Substitutions in a nanobody designed against an arsenate reductase family protein

The target was an arsenate reductase family protein from Bacilli.

Target sequence: MGLTFYHYPKCGTCRKAKNWLDNNEVSYEEINLVENPPEKEQLREMYRESGLPIRRFFNTSGKKYRELGLKDKIGESSEEELLELLASDGMLIKRPLATDGENITLGFKEKTYEEAWK

Starting nanobody (VHH), numbered sequentially along the chain: QVQLVESGGGMVQPGGSLRLSCAASGFRFGARTMSWVRRAPGKGPEWVSTIFFLSGYISYAESVEGRFTISRDNAKNTLYLQMNSLKPEDTALYYCAKRRRFLTGSNYYYWGQGTQVTVSS

Structure prediction before any mutation:
């Protein structure tokens, strides 16, 4: 099974990750996060595998995150509500997001990519 | 094929220690979240501990926290559980576990055959 790489084309971190994948000859399928965000159940499985707090799945530096006041609201929201919100708006999802159906990475750190995808 | 082989069980007296090992093959071990689960006589499976790949976080069941330590050696594809201050209630068949890639309507885990731990006076 191959790697699925969810990104936003104008994202600098996504470009760095994509360059790393290309330079290391890792095959992947690109998916635009805005056009085709992961479904809620896919996000739930990735969240469960990650061991990270669900806040880490949000693009907290993004304009949409700030406009919705999510910094103050995440602590009051259920995991179910937050997963639904992430699935409803790809601009809210931390990017890049990569998965092969067993493992998941968020953002880009070269060492993490080497361990997960190389 | 995914294979998990547990070892290191045995009989010990209360207060004793054992170190369990789980030899893994058939998957990229170092990039996977791994767990220990135990099954006491006449009871269903009980989660013991998990070591996450992405977060690096380690979590324990309340009943074993402070006494058990999960660790891994990615170079040897081996998961460990160091069990100290063992109690009779720790008596169980211990398994290491990994999630299956494709779950259809239920969550399946790969597990080994288990290794028996018996704690008795």
């Amino acid at each position: 099974m191959g790697l699925t790489f969810y990104h936003y084309p104008k994202c600098g971190t996504c470009r760095k990750a994509k360059n790393w994948l290309d330079n290391n000859e890792v095959s992947y399928e690109e998916i635009n996060l805005v056009e085709n965000p992961p479904e809620k159940e896919q996000l739930r499985e990735m969240y469960r595998e990650s061991g990270l707090p669900i806040r880490r799945f949000f693009n907290t530096s993004g304009k949409k995150y700030r406009e919705l006041g999510l910094k103050d609201k995440i602590g009051e929201s259920s995991e179910e509500e937050l997963l639904e919100l992430l699935a409803s708006d790809g601009m809210l999802i931390k990017r890049p997001l990569a998965t092969d159906g067993e493992n998941i990475t968020l953002g880009f750190k070269e060492k993490t990519y080497e361990e997960a995808w190389k | 094929q995914v294979q998990l082989v547990e070892s290191g069980g045995g009989m010990v007296q209360p207060g004793g220690s054992l170190r369990l090992s789980c030899a893994a093959s058939g998957f990229r071990f170092g990039a996977r979240t791994m767990s220990w689960v135990r099954r006491a006589p006449g009871k269903g499976p009980e989660w013991v501990s998990t070591i996450f790949f992405l977060s690096g976080y380690i979590s324990y069941a309340e009943s074993v926290e402070g006494r058990f330590t999960i660790s891994r050696d990615n170079a040897k594809n081996t998961l460990y559980l160091q069990m100290n201050s063992l109690k009779p209630e720790d008596t169980a068949l211990y398994y290491c576990a990994k999630r299956r890639r494709f779950l259809t309507g239920s969550n399946y885990y790969y597990w080994g055959q288990g290794t028996q731990v018996t704690v008795s006076s």

All structures and binding effects described here were computed, not measured.

The first candidate carried F53→L in CDR2 and showed a loss of predicted affinity relative to the starting design. Binder F53 had rested against target N103 and the helical residues E115 and A116, whereas the leucine variant could not be placed reliably. Leucine is also hydrophobic but probably lacked the reach and broad face of the ring.

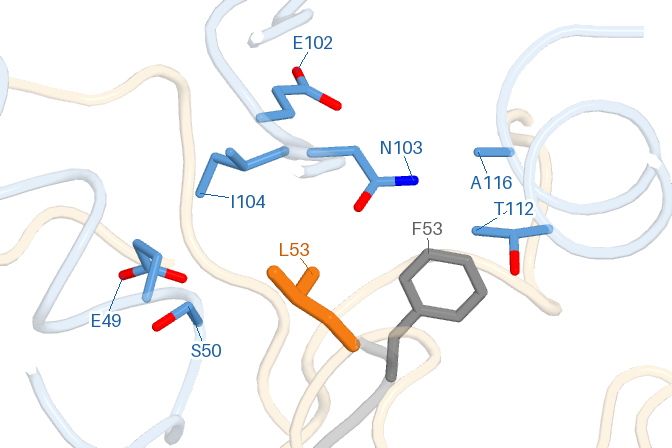
F53→L near target N103, T112 and A116, with the old side chain in gray, the new one in orange and target residues in blue. Here and below, any dashes link polar atoms that lie close in one sampled model; the text follows the consensus of the predictions, so the two can differ.

With R101→N in CDR3, predicted affinity improved. The arginine had touched only target M1, while asparagine kept that contact and added target G101. A short, neutral side chain may have fitted more easily beside this target loop. This candidate became the running best.

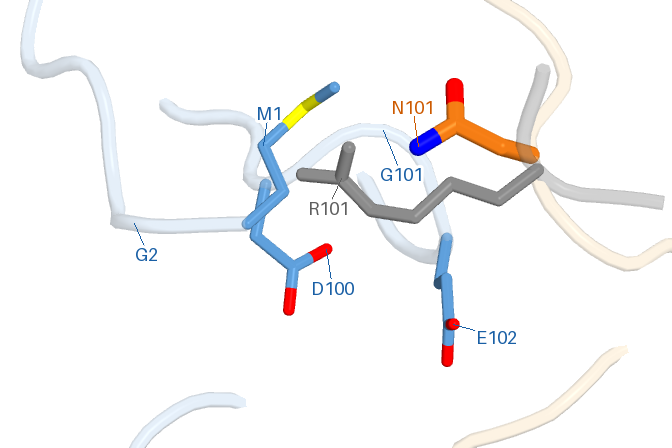
R101→N with target M1, D100, G101 and E102.

F102→R in CDR3 brought a large predicted decline from the running best. Binder F102 had lain between a target helix (E45, M46, E49) and loop (G101, E102, N103), its backbone hydrogen-bonded to that of G101. Arginine gave no dependable binding mode despite the nearby glutamates, suggesting that the site needed a nonpolar ring more than a complementary charge.

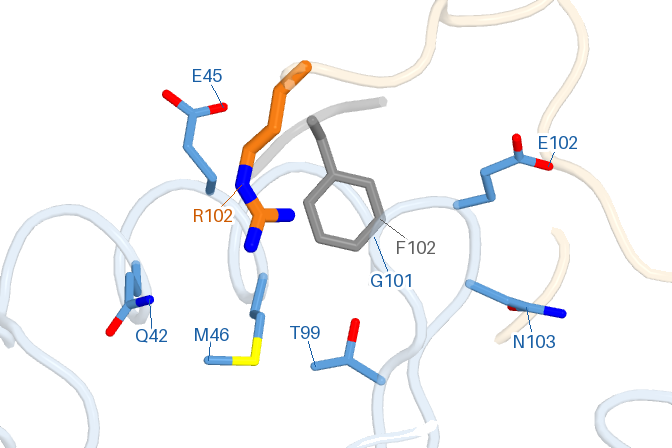
F102→R laid onto the earlier design's pose, with target E45, M46 and G101 to N103.

The predicted effect of R32→Q in CDR1 was to leave binding about as it was. The arginine had formed a salt bridge with target E102, whereas glutamine only grazed target E102 and N103. The bridge apparently contributed little, as is common for charge pairs exposed to water. The substitution was not kept.

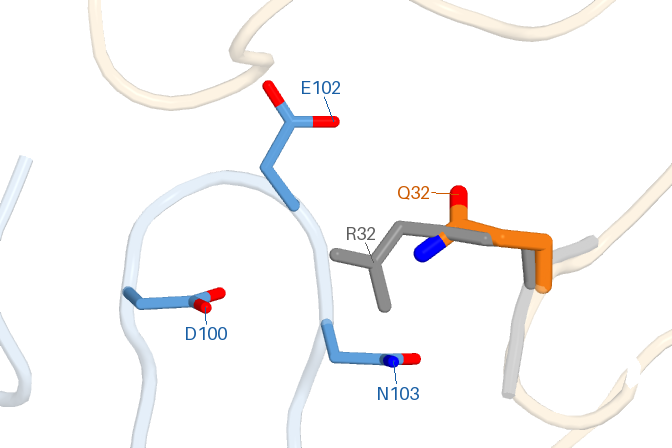
R32→Q with target D100, E102 and N103.

R28→K in CDR1 was essentially neutral for modelled binding. The arginine had leaned on target K118 and hydrogen-bonded to its backbone, while lysine bonded to the backbones of target E114, E115 and K118. Either long, basic side chain seemed to suit the carbonyls at the end of this helix, and arginine was retained.

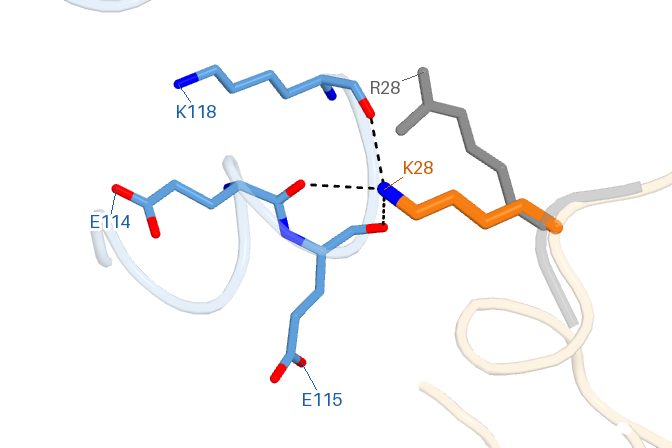
R28→K with target E114, E115 and K118.

Compared with the running best, the candidate carrying F52→E in CDR2 and R100→K in CDR3 showed a large loss of predicted affinity. Binder F52 had covered target E49 and G51, and binder R100 had only brushed target G101 and E102. No reliable complex emerged. Replacing a ring with a negative charge beside target E49 was the likelier cause, although the substitutions were not separated.

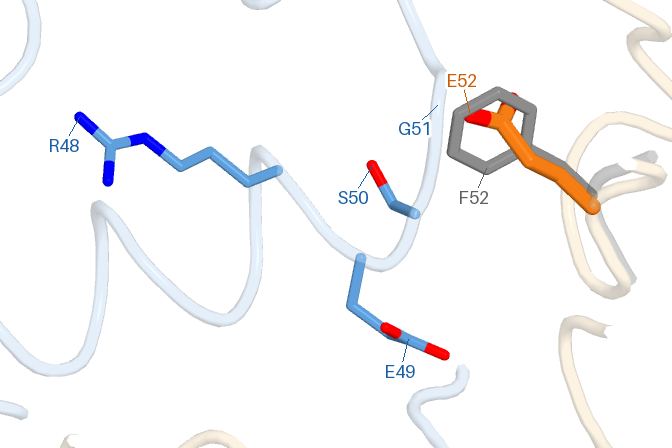
F52→E with target R48, E49, S50 and G51.

When R100→N was combined with F102→K, predicted affinity worsened sharply. The variant had no well-defined position on the target. Binder R100 had been peripheral, so suspicion fell on removal of the F102 ring from between the target helix and loop, but this pair alone could not establish that.

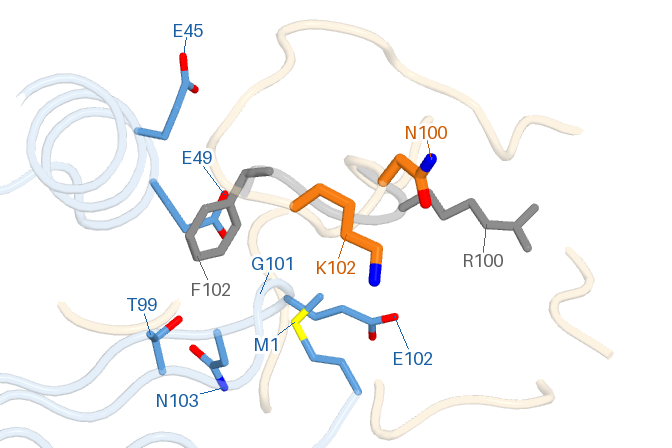
R100→N and F102→K laid onto the earlier design's pose, with target E45, E49, G101 and E102.

N101→L together with F102→Q produced a steep predicted decline from the running best. Binder N101 had contacted target M1 and G101, next to the broad footprint of F102, and the new candidate could not be positioned with confidence. Glutamine, though uncharged, may have been a poor replacement for the aromatic surface, and the leucine may also have contributed.

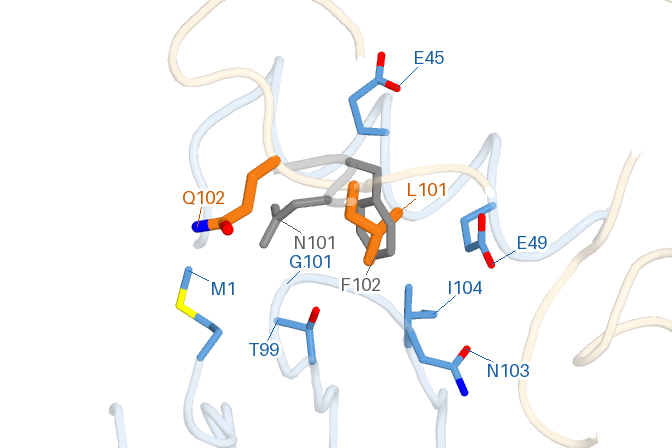
N101→L and F102→Q with target M1, E45, E49 and G101.

The joint effect of T33→H in CDR1 and N101→L was to weaken predicted binding greatly. Binder T33 had hydrogen-bonded to target E49, and no trustworthy arrangement was found for the variant even though binder F102 was intact. A bulky imidazole might not have fitted where the threonine hydroxyl met the glutamate, but the loss could not be assigned to either substitution.

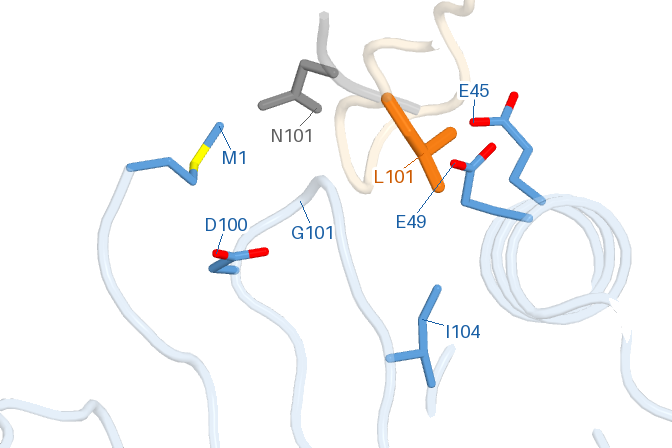
N101→L with target M1, D100 and G101.

On its own, F102→K severely hindered modelled binding. The contacts of the ring with target E45, M46, E49 and the G101 loop gave way to an uncertain placement. This substitution was therefore sufficient for a large loss without R100→N. Like arginine, lysine presumably could not reproduce the packing of phenylalanine. The running best still carried only R101→N.

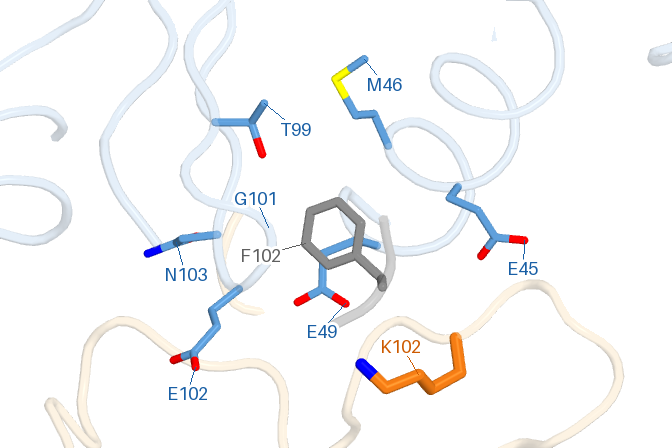
F102→K laid onto the earlier design's pose, with target E45, M46, E49 and G101.

Relative to the running best, the candidate with A31→G and T33→N in CDR1 gained predicted affinity. Glycine preserved the backbone hydrogen bond to target N103, and asparagine bonded to both the side chain and backbone of target E49, where threonine in the running best had reached only the side chain. Elsewhere, binder R32 gained a salt bridge with target D100, and binder F53 reached target T112. The added hydrogen bond, closer seating allowed by glycine, or both could have been responsible. Both substitutions were carried forward.

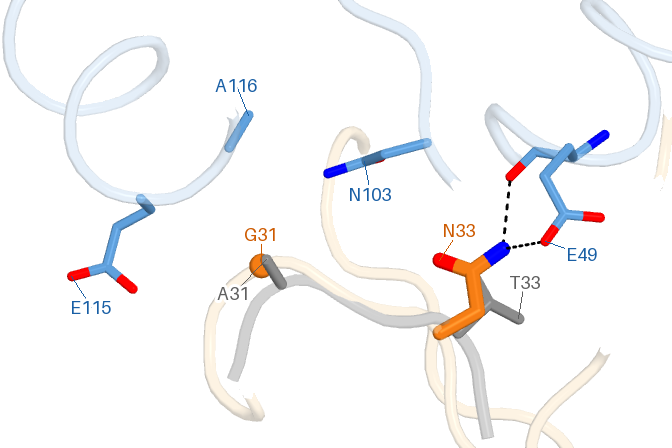
A31→G and T33→N with target E49, N103, E115 and A116.

After Y108→E in CDR3, predicted affinity improved. Neither tyrosine nor glutamate made persistent contact with the target, so the contacts did not explain the result. The substitution joined the running best.

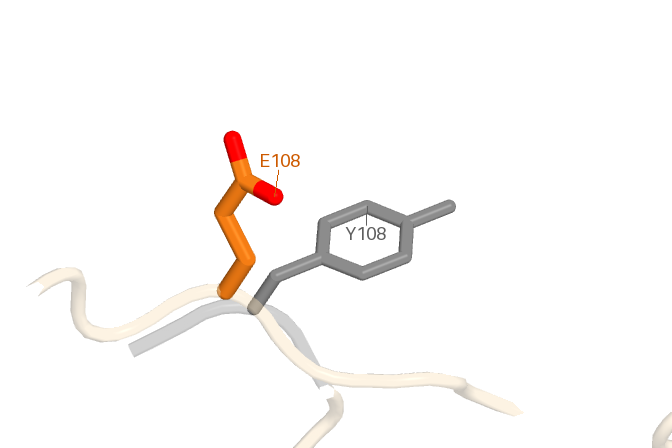
Y108→E, with no target residue close enough to be drawn.

G31→E led to a large predicted decline from the running best. Glutamate kept the backbone hydrogen bond to target N103 and pressed against target E115. However, binder R28, R32 and F53 lost their packing against target K118, N103 and T112, respectively. Added bulk and like-charge repulsion near target E115 probably displaced the surrounding binder residues.

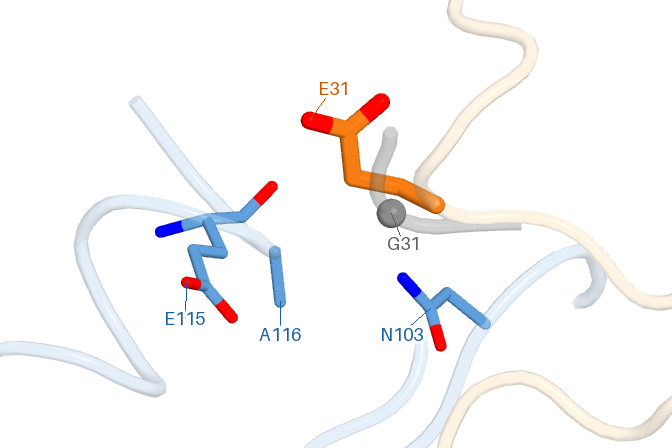
G31→E with target N103, E115 and A116.

The effect of N33→H was to weaken predicted binding substantially. Asparagine had engaged both the backbone and side chain of target E49, whereas histidine left the complex poorly defined. Histidine was thus unfavorable here even without N101→L. Because threonine and asparagine had both been accommodated, the position appeared to require a compact hydrogen-bond donor.

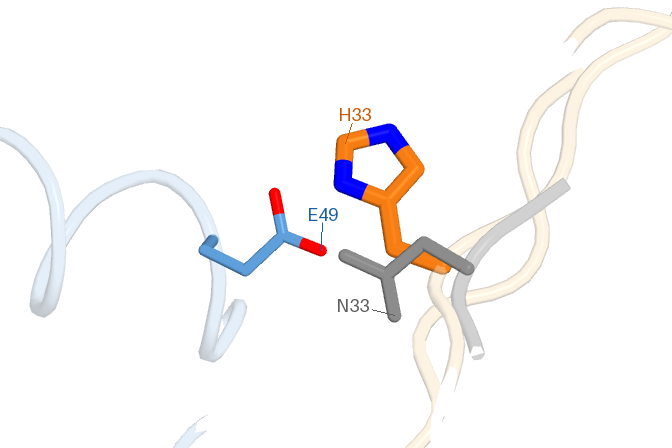
N33→H with target E49.

Taken alone, N101→L hindered predicted binding. Both residues lay against target G101, so the contacts offered no clear explanation. Asparagine had now ranked above both arginine and leucine, consistent with a preference for a small polar residue beside this acidic loop.

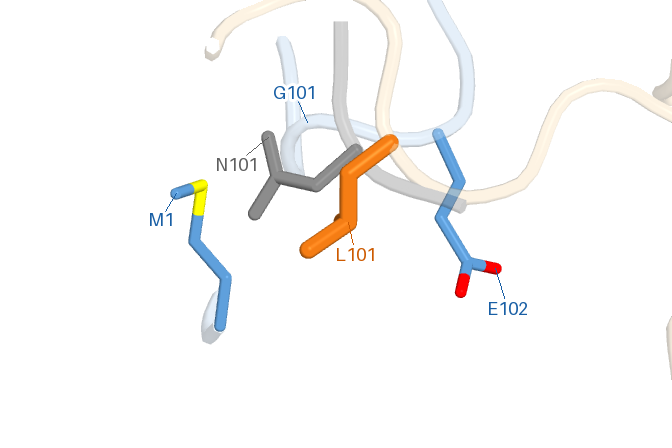
N101→L with target M1, G101 and E102.

Against the running best, the candidate bearing F53→H and L54→I in CDR2 showed a large drop in predicted affinity. Binder F53 had contacted target N103, T112, E115 and A116, but histidine only skimmed N103. Isoleucine kept the leucine's contacts with target S50, L52 and I104 and lost T105. Binder F102 gained target I104, while binder R28 and R32 lost packing against target K118 and N103, respectively. The smaller, more polar ring plausibly accounted for much of the drop, in line with F53→L, although neither substitution was isolated.

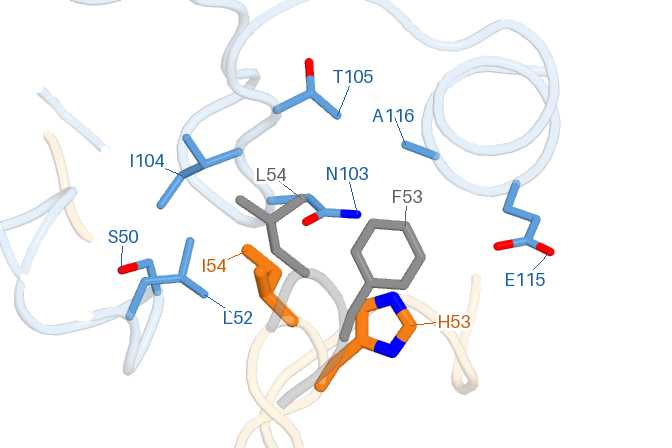
F53→H and L54→I with target L52, N103, I104, T105, E115 and A116.

With R100→T, predicted affinity was roughly maintained. Threonine, like arginine, made only glancing contact with target G101 and E102, suggesting that a positive charge here added little. The running best was left unchanged.

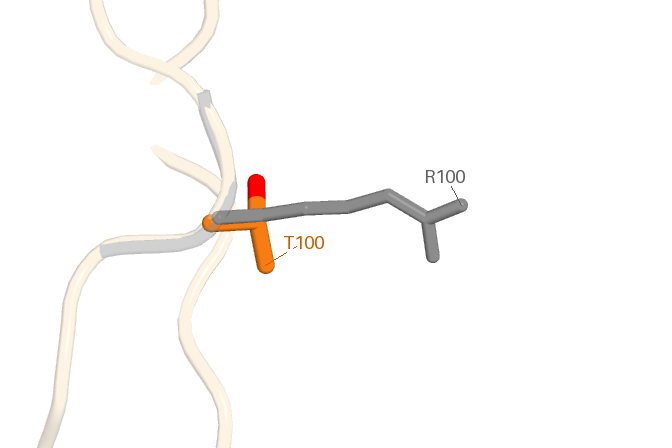
R100→T, with no target residue near enough to be shown.

R32→S gave a predicted improvement over the running best. The arginine had formed salt bridges with target D100 and E102 and lain against E102 and N103, whereas serine simply hydrogen-bonded to N103. Binder G31 lost its hydrogen bond to target N103, binder F53 its packing there, and binder R28 its packing against target K118. Since glutamine had been neutral in an earlier background, the benefit may have come from a short, well-placed hydroxyl more than from removing the charge. The substitution was kept.

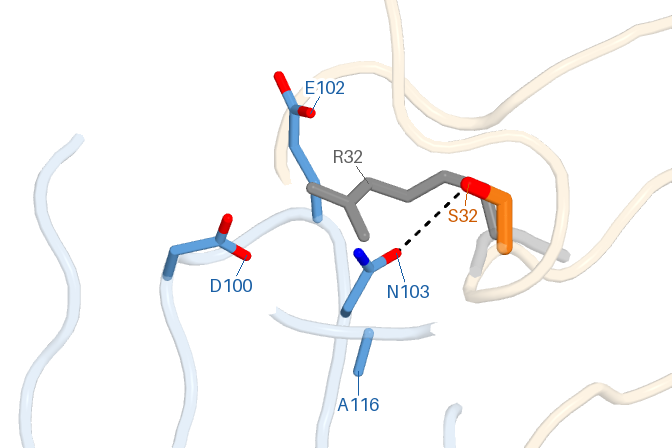
R32→S with target D100, E102 and N103.

The best design overall combined A31→G, R32→S, T33→N, R101→N and Y108→E. It ranked far above the starting design in predicted binding, and its interface was modelled with confidence.

Final sequence: QVQLVESGGGMVQPGGSLRLSCAASGFRFGGSNMSWVRRAPGKGPEWVSTIFFLSGYISYAESVEGRFTISRDNAKNTLYLQMNSLKPEDTALYYCAKRRNFLTGSNEYYWGQGTQVTVSS

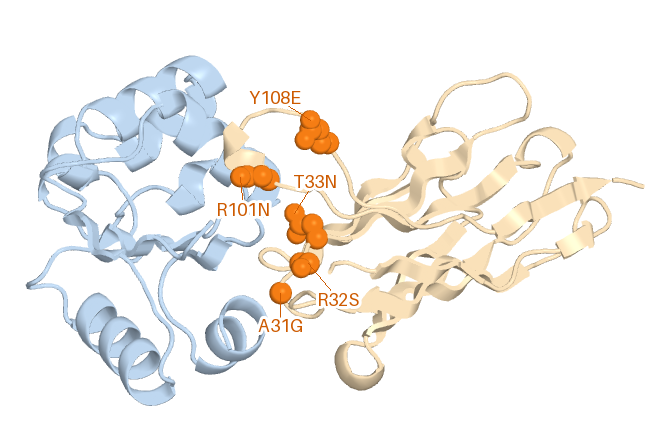
The final complex, with the target in pale blue, the binder in pale orange and side chains that differ from the start as orange spheres.

The predictions favored an interface built on aromatic and hydrophobic side chains, despite the many acidic residues at this site. The clearest preferences were for phenylalanine at binder position 102, between the target helix bearing E45, M46 and E49 and the G101 to N103 loop, and at binder position 53, against target T112, E115 and A116. Binder F52 covered target E49 and G51, and binder L54 met target S50, L52, I104 and T105, although each was varied only alongside another substitution. Further contacts in the final model went untested: binder S55 hydrogen-bonded to the backbone of target S50 and G51, binder R99 paired with target E45 and E49, and binder L103 rested on target Q42 and G101.

Around this core, the predictions favored small binder residues: glycine at 31 together with asparagine at 33, which in the final model bonded to the target E115 backbone and to target E49, respectively, serine at 32 for target N103, and asparagine at 101. Binder position 28 accepted either arginine or lysine, position 100 tolerated threonine, and glutamate was preferred at 108 without an evident contact. The predictions argued against exchanging the core rings for charged, polar or smaller side chains, and against glutamate at 31, histidine at 33 and leucine at 101.